The binder covered a largely helical surface of a bacterial DUF3795 domain-containing protein, where isoleucines, a proline and a tyrosine lay among charged and polar residues from the helices and adjoining loops. It was a nanobody (VHH), and both chains are numbered sequentially here, without an antibody numbering scheme. All structures and binding effects came from evaluating computer-built interfaces; none was measured.

Target sequence: MKEMISFCGLTCHKCPIYLVTREKDSKKQRQIRAEIAQKINEIYKEKMKAEDITDCDGCKAEGARLFSGCKKCEIRKCAKGKAIENCAYCNEYPCGKLEKFFATDTEAKARLDVIRSRLI

Starting binder: QVQLVESGGGLVQPGGSLRLSCAASGINFRGAVMGWYRQAPGKQRELVARSYRRGSTEYADSVKGRFTISRDNDKSTVYLQMNSLKPEDTAVYYCNIARLSWSEWGVYDSWGQGTQVTVSS

Predicted starting complex, target first:
């Protein structure tokens, strides 16, 4: 599987929302989306349904198919506006937006830290 | 890195009260799912109470009506008010944060070191 590292350091190629978008069997796709929604609901006590898990082609995709969290993401909007490969290339790294995100995903921080160390 | 530090444990008589505190750092506290678990000698760790990010709460049946979880977002601290304590509440109490890791697509837990609560005559 080709690596797809997002602007913020998430791995889109391992993201279940991206992966289920690629499922061609509509019945299996809906079942997997229901499982994704169930896990989110268990952890956060949300009320998501399979229908709330929409298509996503990845954070850096040029197409129109982005999951709602990616469409609203201020980190993605900022990085695209600066035309950078990812936030490790930003002079402001790690900015306040990133630091709030990294508090919930230390693996994404580690990936961008490695990338940045290779640029310096 | 995430750090959770519990305090407020001790020795108390049956029927007494204690308030546990858990100070959190290195996380987005307002969006966290915070909880209290306990483990008595020879038993498995069990859920006591959980506070979800939208304000709802969950309690083990054995503590409903006696224990109350709350949080102070300004102090990044979660509390467990324990009233009408019984000898069977004797355990080490652990603070917990649960989160979904999008990078690994899994549930990850962070734990404090625990604080001892002993309910005895």
């Amino acid at each position: 599987m080709k690596e797809m590292i997002s602007f913020c350091g998430l791995t889109c190629h391992k993201c279940p929302i991206y992966l289920v978008t690629r499922e061609k069997d509509s019945k299996k796709q809906r079942q997997i989306r229901a499982e994704i929604a169930q896990k989110i609901n268990e952890i956060y006590k949300e009320k998501m349904k399979a229908e709330d898990i929409t298509d996503c082609d990845g954070c850096k995709a040029e197409g129109a198919r982005l999951f709602s969290g990616c469409k609203k993401c201020e980190i993605r909007k900022c990085a695209k506006g600066k035309a950078i490969e990812n936030c490790a290339y930003c002079n402001e790294y790690p900015c306040g937006k990133l630091e709030k995100f990294f508090a919930t995903d230390t693996e994404a921080k580690a990936r961008l830290d490695v990338i940045r160390s290779r640029l310096i | 890195q995430v750090q959770l530090v519990e305090s407020g444990g001790g020795l108390v008589q049956p029927g007494g009260s204690l308030r546990l505190s858990c100070a959190a750092s290195g996380i987005n506290f307002r969006g966290a799912v915070m909880g209290w678990y306990r483990q008595a000698p020879g038993k498995q760790r069990e859920l006591v109470a959980r506070s979800y990010r939208r304000g709802s709460t969950e309690y083990a049946d054995s503590v409903k009506g006696r224990f109350t979880i709350s949080r102070d977002n300004d102090k990044s601290t979660v509390y467990l008010q324990m009233n009408s304590l019984k000898p069977e509440d004797t355990a080490v109490y652990y603070c917990n944060i649960a989160r979904l890791s999008w990078s690994e697509w899994g549930v990850y837990d962070s734990w404090g070191q625990g604080t001892q609560v002993t309910v005895s005559s």

At the start, the binder's V33 in CDR1 and Y52 and R53 in CDR2 gathered around target Y44, while binder R53 and R54 formed salt bridges with target E46. CDR3 laid L100, W102, W105 and V107 against the hydrophobic surface, and its S103 hydrogen-bonded to target D105 and R111. Every substitution below was made in the binder, on the best design so far, called the incumbent.

For the G26S/V33T/S103K variant, the first trial, we'd expect binding on par with the incumbent's. In CDR1, S26 only grazed target A103, as glycine had, and T33 traded packing on target Y44 for a hydrogen bond to the backbone of I43. In CDR3, K103 gave up serine's hydrogen bonds and merely brushed target L10, T11 and K14, while binder W102 left target I40. Gains and losses may have cancelled, but serine's bonds were evidently dispensable in this combination.

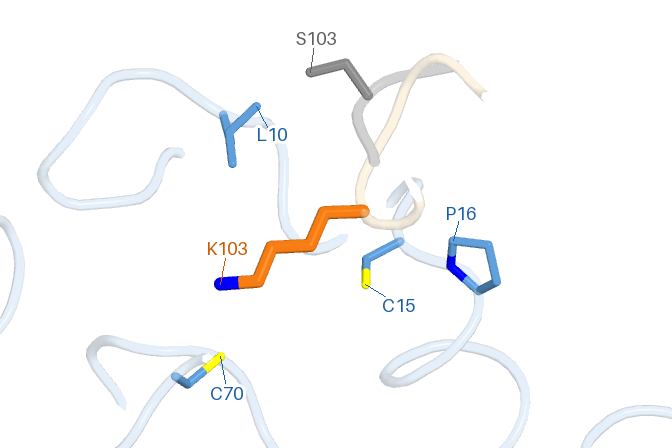
S103K near target L10, C15, P16 and C70, with the old binder laid onto the new pose, the old side chain gray, the new one orange and target residues blue. Dashes in these pictures mark polar contacts in a single prediction; the text counts only contacts that most of the models share.

The next trial combined R53S/S56A/S103M. It was predicted to hurt binding badly, and no reliable pose emerged. In CDR2, serine could reproduce neither R53's salt bridge to target E46 nor its long reach across Y44, whereas S56 had only skimmed target K45. Methionine also removed the hydroxyl at binder position 103. The damage could not be assigned to one change.

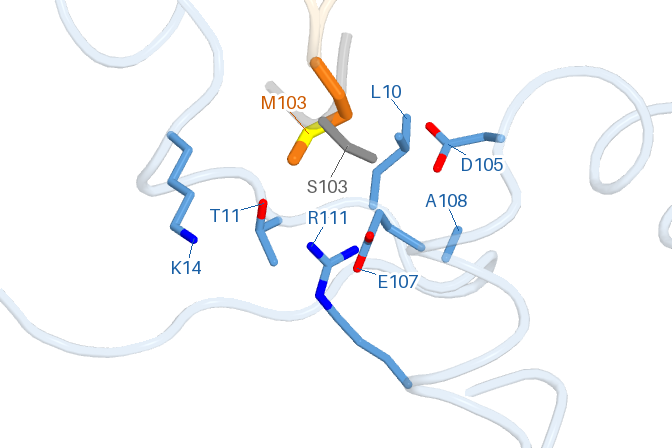
S103M with target L10, T11, K14, D105, E107, A108 and R111.

With G31T in place, the binder was expected to bind about as well as the incumbent. This CDR1 glycine had no lasting contact, and threonine only just reached target Y44. Binder E104 lost its salt bridge to target R111 at no evident cost, suggesting that this pairing contributed little.

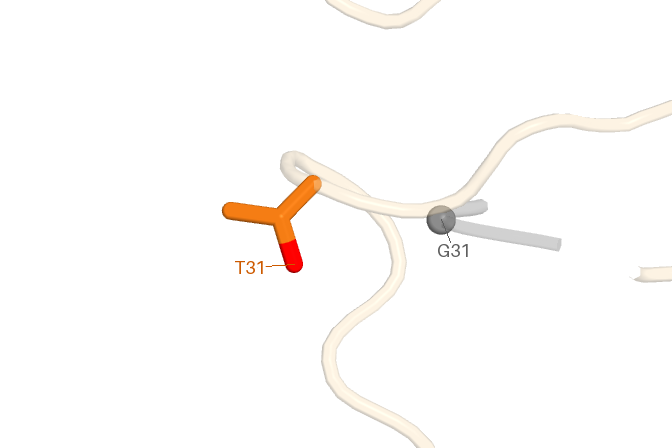
G31T, with no target residue close enough to be drawn.

Under Y52W/S103L/E104Y, predicted binding was far worse, and the binder could not be placed with confidence. Binder Y52 had rested on target Y44 and K45, where a larger ring might not fit. The CDR3 changes removed both S103's hydroxyl and the charge that had paired binder E104 with target R111. Any of these could have contributed.

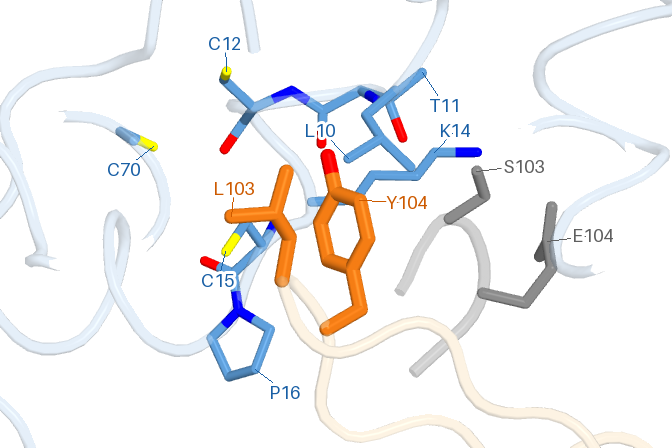
S103L/E104Y laid onto the earlier design's pose, with target L10, T11, C12, K14, C15, P16 and C70.

With Y52E/S56Y/L100V, the design ranked far below the incumbent in predicted binding, again without a trustworthy pose. Glutamate removed a ring from beside target Y44, and tyrosine added bulk near K45. Binder L100 had packed on target K39, I43 and Y44 and made a backbone hydrogen bond to Y44. The shorter valine might have filled that space poorly, though it was not tested alone.

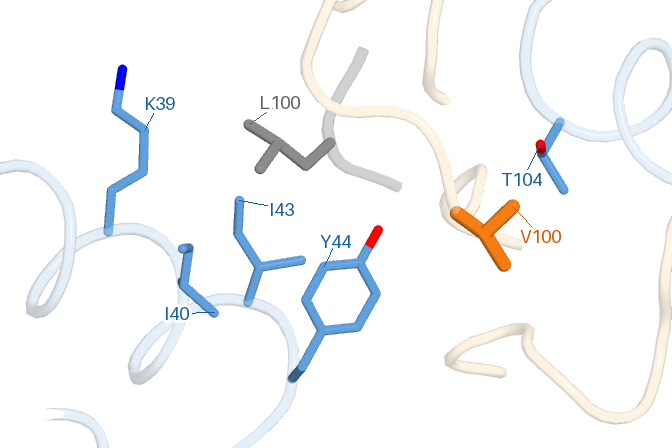
L100V laid onto the earlier design's pose, with target K39, I40, I43, Y44 and T104.

For the S103V variant, we'd expect much weaker binding than the incumbent's. This single substitution was enough to leave no dependable pose. Valine cannot replace the hydroxyl's hydrogen bonds to target D105 and R111. Since the much longer lysine had been tolerated in combination, the likelier problem was a hydrophobic group among charged neighbors, rather than size alone. That reading also fitted the methionine and leucine variants.

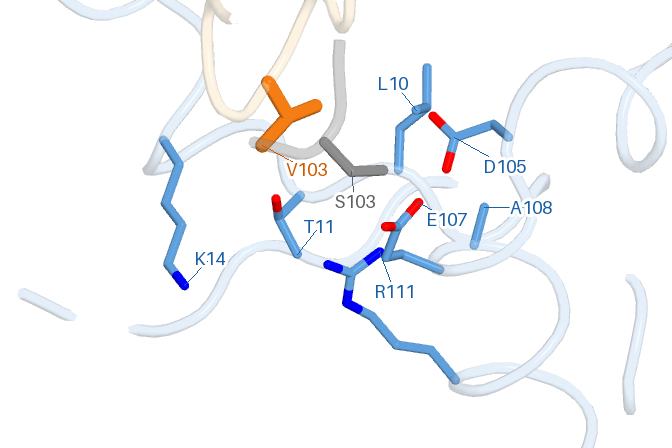
S103V laid onto the earlier design's pose, with target L10, T11, K14, D105, E107, A108 and R111.

Then came R99F, in CDR3. It helped predicted binding, and the variant became the incumbent. Phenylalanine packed on target T104, as arginine had, and binder Y108 now joined it there. Meanwhile, binder W102 left target I40, and S103 kept only its side-chain bond to target D105. Arginine had made no salt bridge, so removing its unpaired charge and recruiting Y108 may have outweighed those losses.

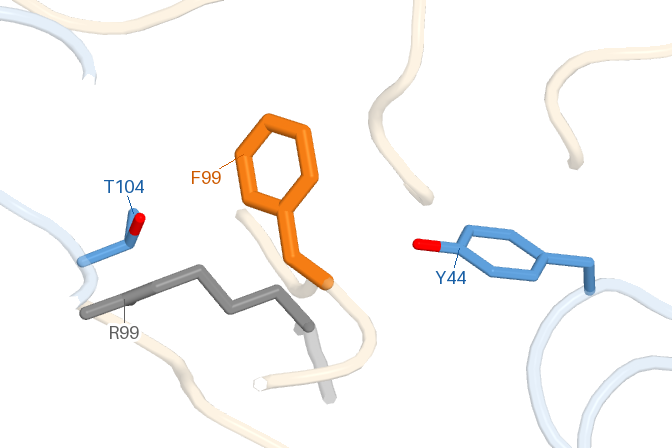
R99F with target Y44 and T104, the old binder laid onto the new pose.

With W105Q in place, the binder was predicted to bind less well than the new incumbent. This CDR3 tryptophan had spanned target P16, I36 and K39 and made a backbone hydrogen bond to K39; glutamine scarcely reached K39. Binder W102 shifted onto the vacated patch but abandoned target I17, and binder S103 lost its bond to target D105. One tryptophan apparently could not do the work of two.

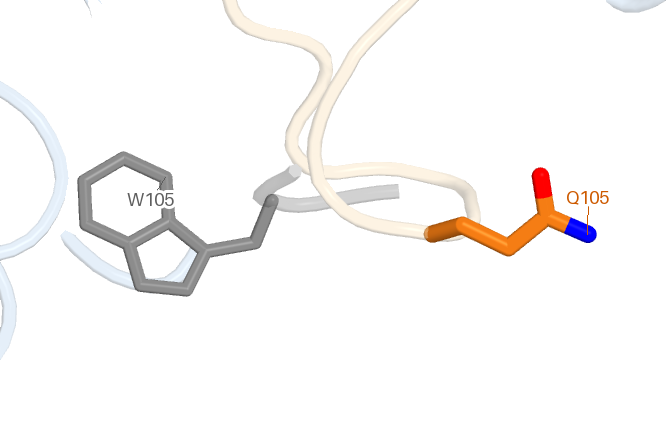
W105Q, with the old binder laid onto the new pose and no target residue close enough to be drawn.

Under R53W/S103Y/V107I, computed binding was much worse, with no convincing pose. Tryptophan removed the charge that binder position 53 had offered target E46, and isoleucine enlarged a CDR3 residue already packed against target I43. Tyrosine put a largely hydrophobic ring where serine had bonded to target D105. That fitted the earlier pattern at position 103 without isolating it.

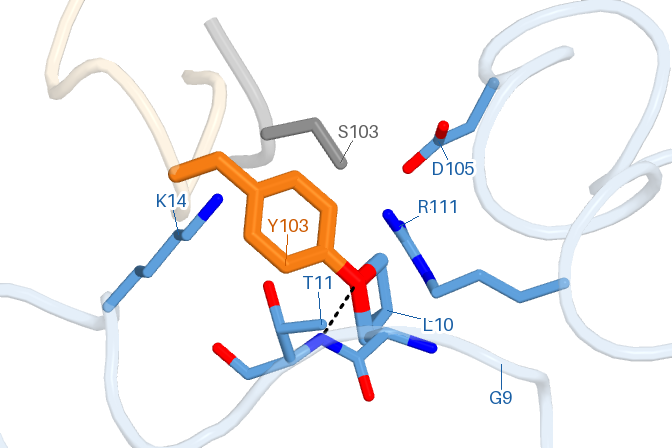
S103Y with target G9, L10, T11, K14, D105 and R111.

With W105L/Y108L/D109E, all in CDR3, the binder was predicted to rank below the incumbent. L105 kept contact with target P16 but lost I36 and K39. L108 still packed on target T104, position 109 remained without steady contact, and binder W102 regained target I40. The shrunken footprint at position 105 was the most visible loss, suggesting that hydrophobicity without tryptophan's breadth was insufficient.

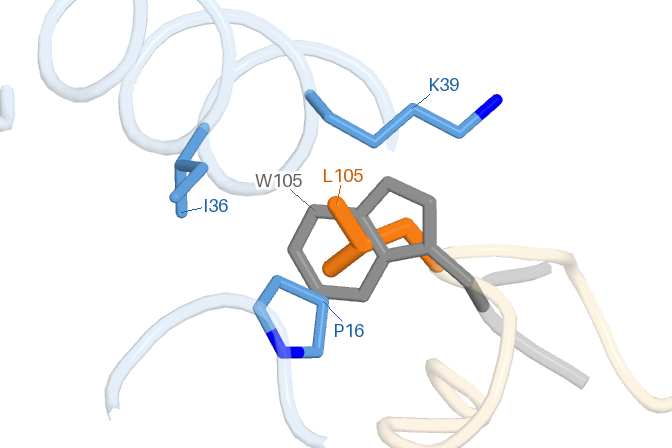
W105L with target P16, I36 and K39.

For the R53N/S56D/F99Y variant, we'd expect binding far weaker than the incumbent's. N53 lost the salt bridge to target E46 and kept only a glancing contact with Y44, while D56, like serine, just skimmed target K45. Y99 lightly touched target I43, Y44 and T104, and binder Y108 came off T104. Packing had loosened in both CDR2 and CDR3, so neither could be singled out.

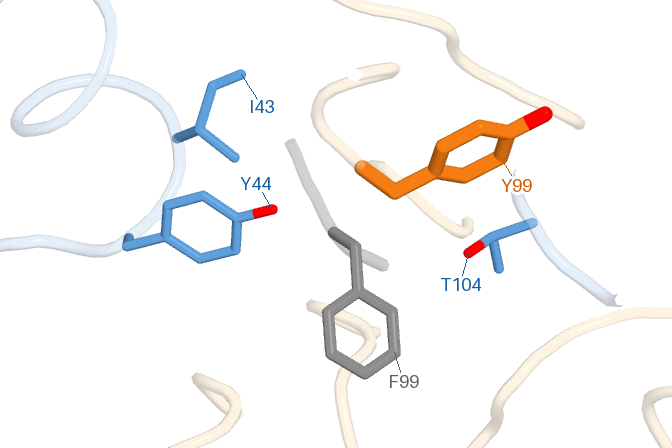
F99Y with target I43, Y44 and T104.

Consider next I27L/G31A/L100Y, which was predicted to weaken binding greatly. In CDR1, L27 lost isoleucine's packing on target T104 and only grazed target K100, while A31 remained marginal. Binder Y100 kept leucine's contacts and added target K39, and binder residues 101 to 103 gained hydrogen bonds to target T104 and D105. However, binder W105 lost its hold on target I36 and K39. The larger tyrosine may have displaced it, at a cost the new bonds did not repay.

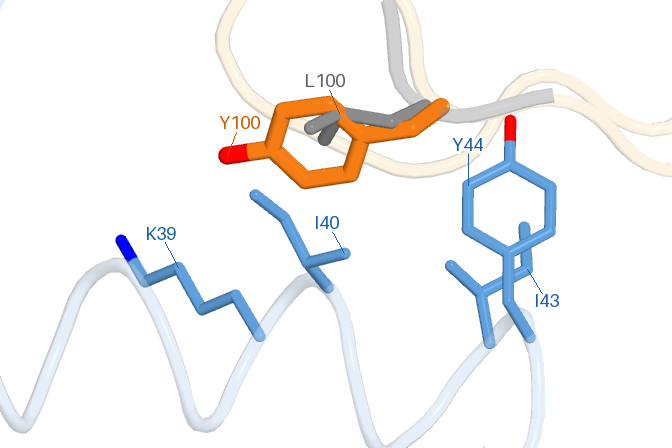
L100Y with target K39, I40, I43 and Y44.

With R54Q/W105L/Y108R in place, the binder was expected to bind worse than the incumbent. Q54 exchanged its salt bridge to target E46 for hydrogen bonding to the backbone of Y44 and K45. L105 reached target P16 and I36 but not K39, and R108 only brushed target residues 104 to 107 where tyrosine had packed. New packing by binder I27 on target A103 and binder W102 on target I40 apparently did not compensate.

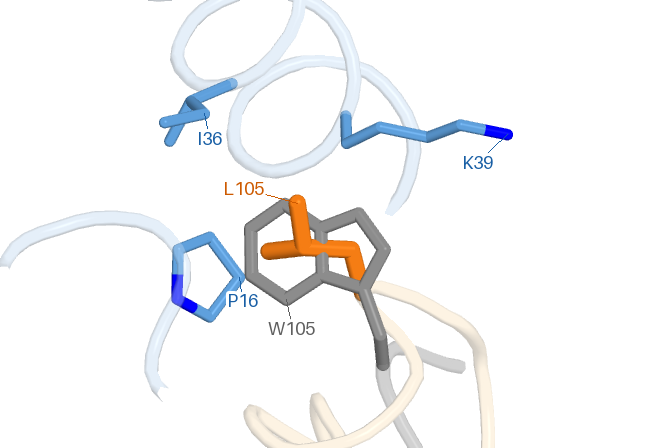
W105L beside target P16, I36 and K39.

Under S56N/F99A/Y108W, predicted binding was far better, and this design became the incumbent. N56 turned a faint contact into a hydrogen bond to the backbone of target K45. A99 gave up packing on target T104, but W108 covered both target A103 and T104 and hydrogen-bonded to the A103 backbone. Binder S101 gained bonds to target T104 and D105, and the W102 backbone also bonded to D105. Alanine may have made room for tryptophan and let CDR3 settle, although no substitution could be credited alone.

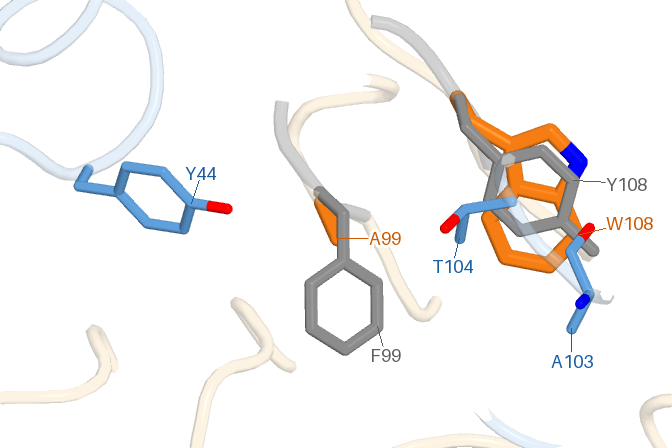
Y108W/F99A with target Y44, A103 and T104.

With Y52E, the design ranked below this incumbent in computed binding. Glutamate still packed on target K45 but lost Y44 and formed no salt bridge. Binder R50 now lay against K45, bringing like charges together, and the bonds from binder N56 to target K45 and binder S101 to target D105 disappeared. Although binder A99 gained packing on Y44, the aromatic ring seemed more useful here than a complementary charge.

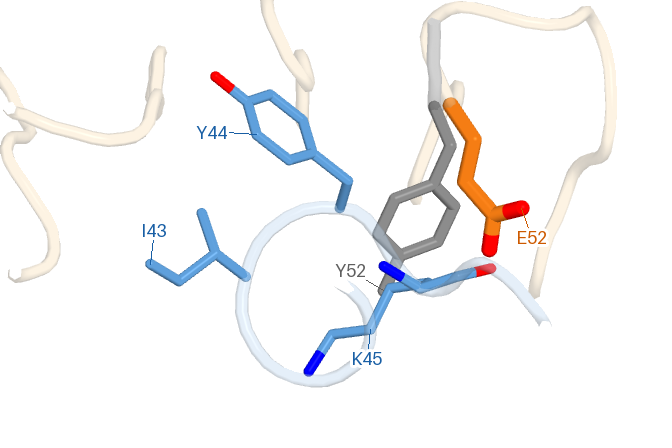
Y52E with target I43, Y44 and K45.

The best design overall was therefore the starting binder with S56N/F99A/Y108W, its position 99 having passed from arginine through phenylalanine to alanine. It was predicted to bind far better than the start, with a confidently modelled interface.

Final binder: QVQLVESGGGLVQPGGSLRLSCAASGINFRGAVMGWYRQAPGKQRELVARSYRRGNTEYADSVKGRFTISRDNDKSTVYLQMNSLKPEDTAVYYCNIAALSWSEWGVWDSWGQGTQVTVSS

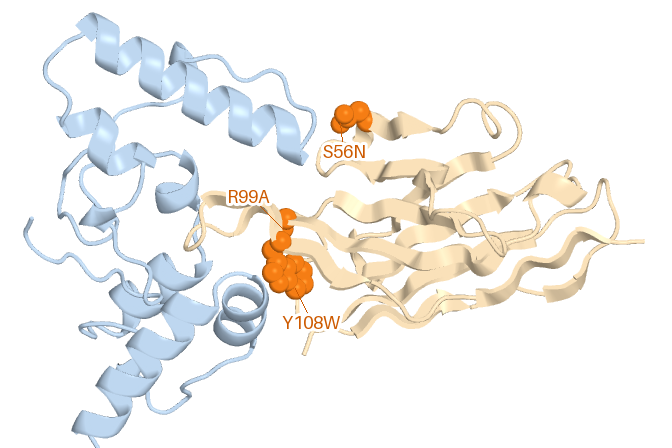
The whole final complex, with the target pale blue, the binder pale orange and side chains differing from the start shown as orange spheres.

For this target, the predictions favored broad hydrophobic coverage edged with hydrogen bonds. Binder W105 over target P16, I36 and K39 and binder Y52 against target Y44 and K45 had direct support from single substitutions. The best design also kept W102 on target L10 and I17, L100 and V107 on target I43, and I27 on target A103 and T104. Its arginines at 53 and 54 faced target E46, though neither was tested alone. The favored additions, as a set, were a small residue at binder position 99, tryptophan at 108 and asparagine at 56, reaching the target's backbone at A103 and K45. Beside target D105, the predictions favored polar residues such as the binder's serines at 101 and 103. They argued against a hydrophobic side chain at 103, a smaller one at 105, glutamate at 52 and, more tentatively, changing the size of L100.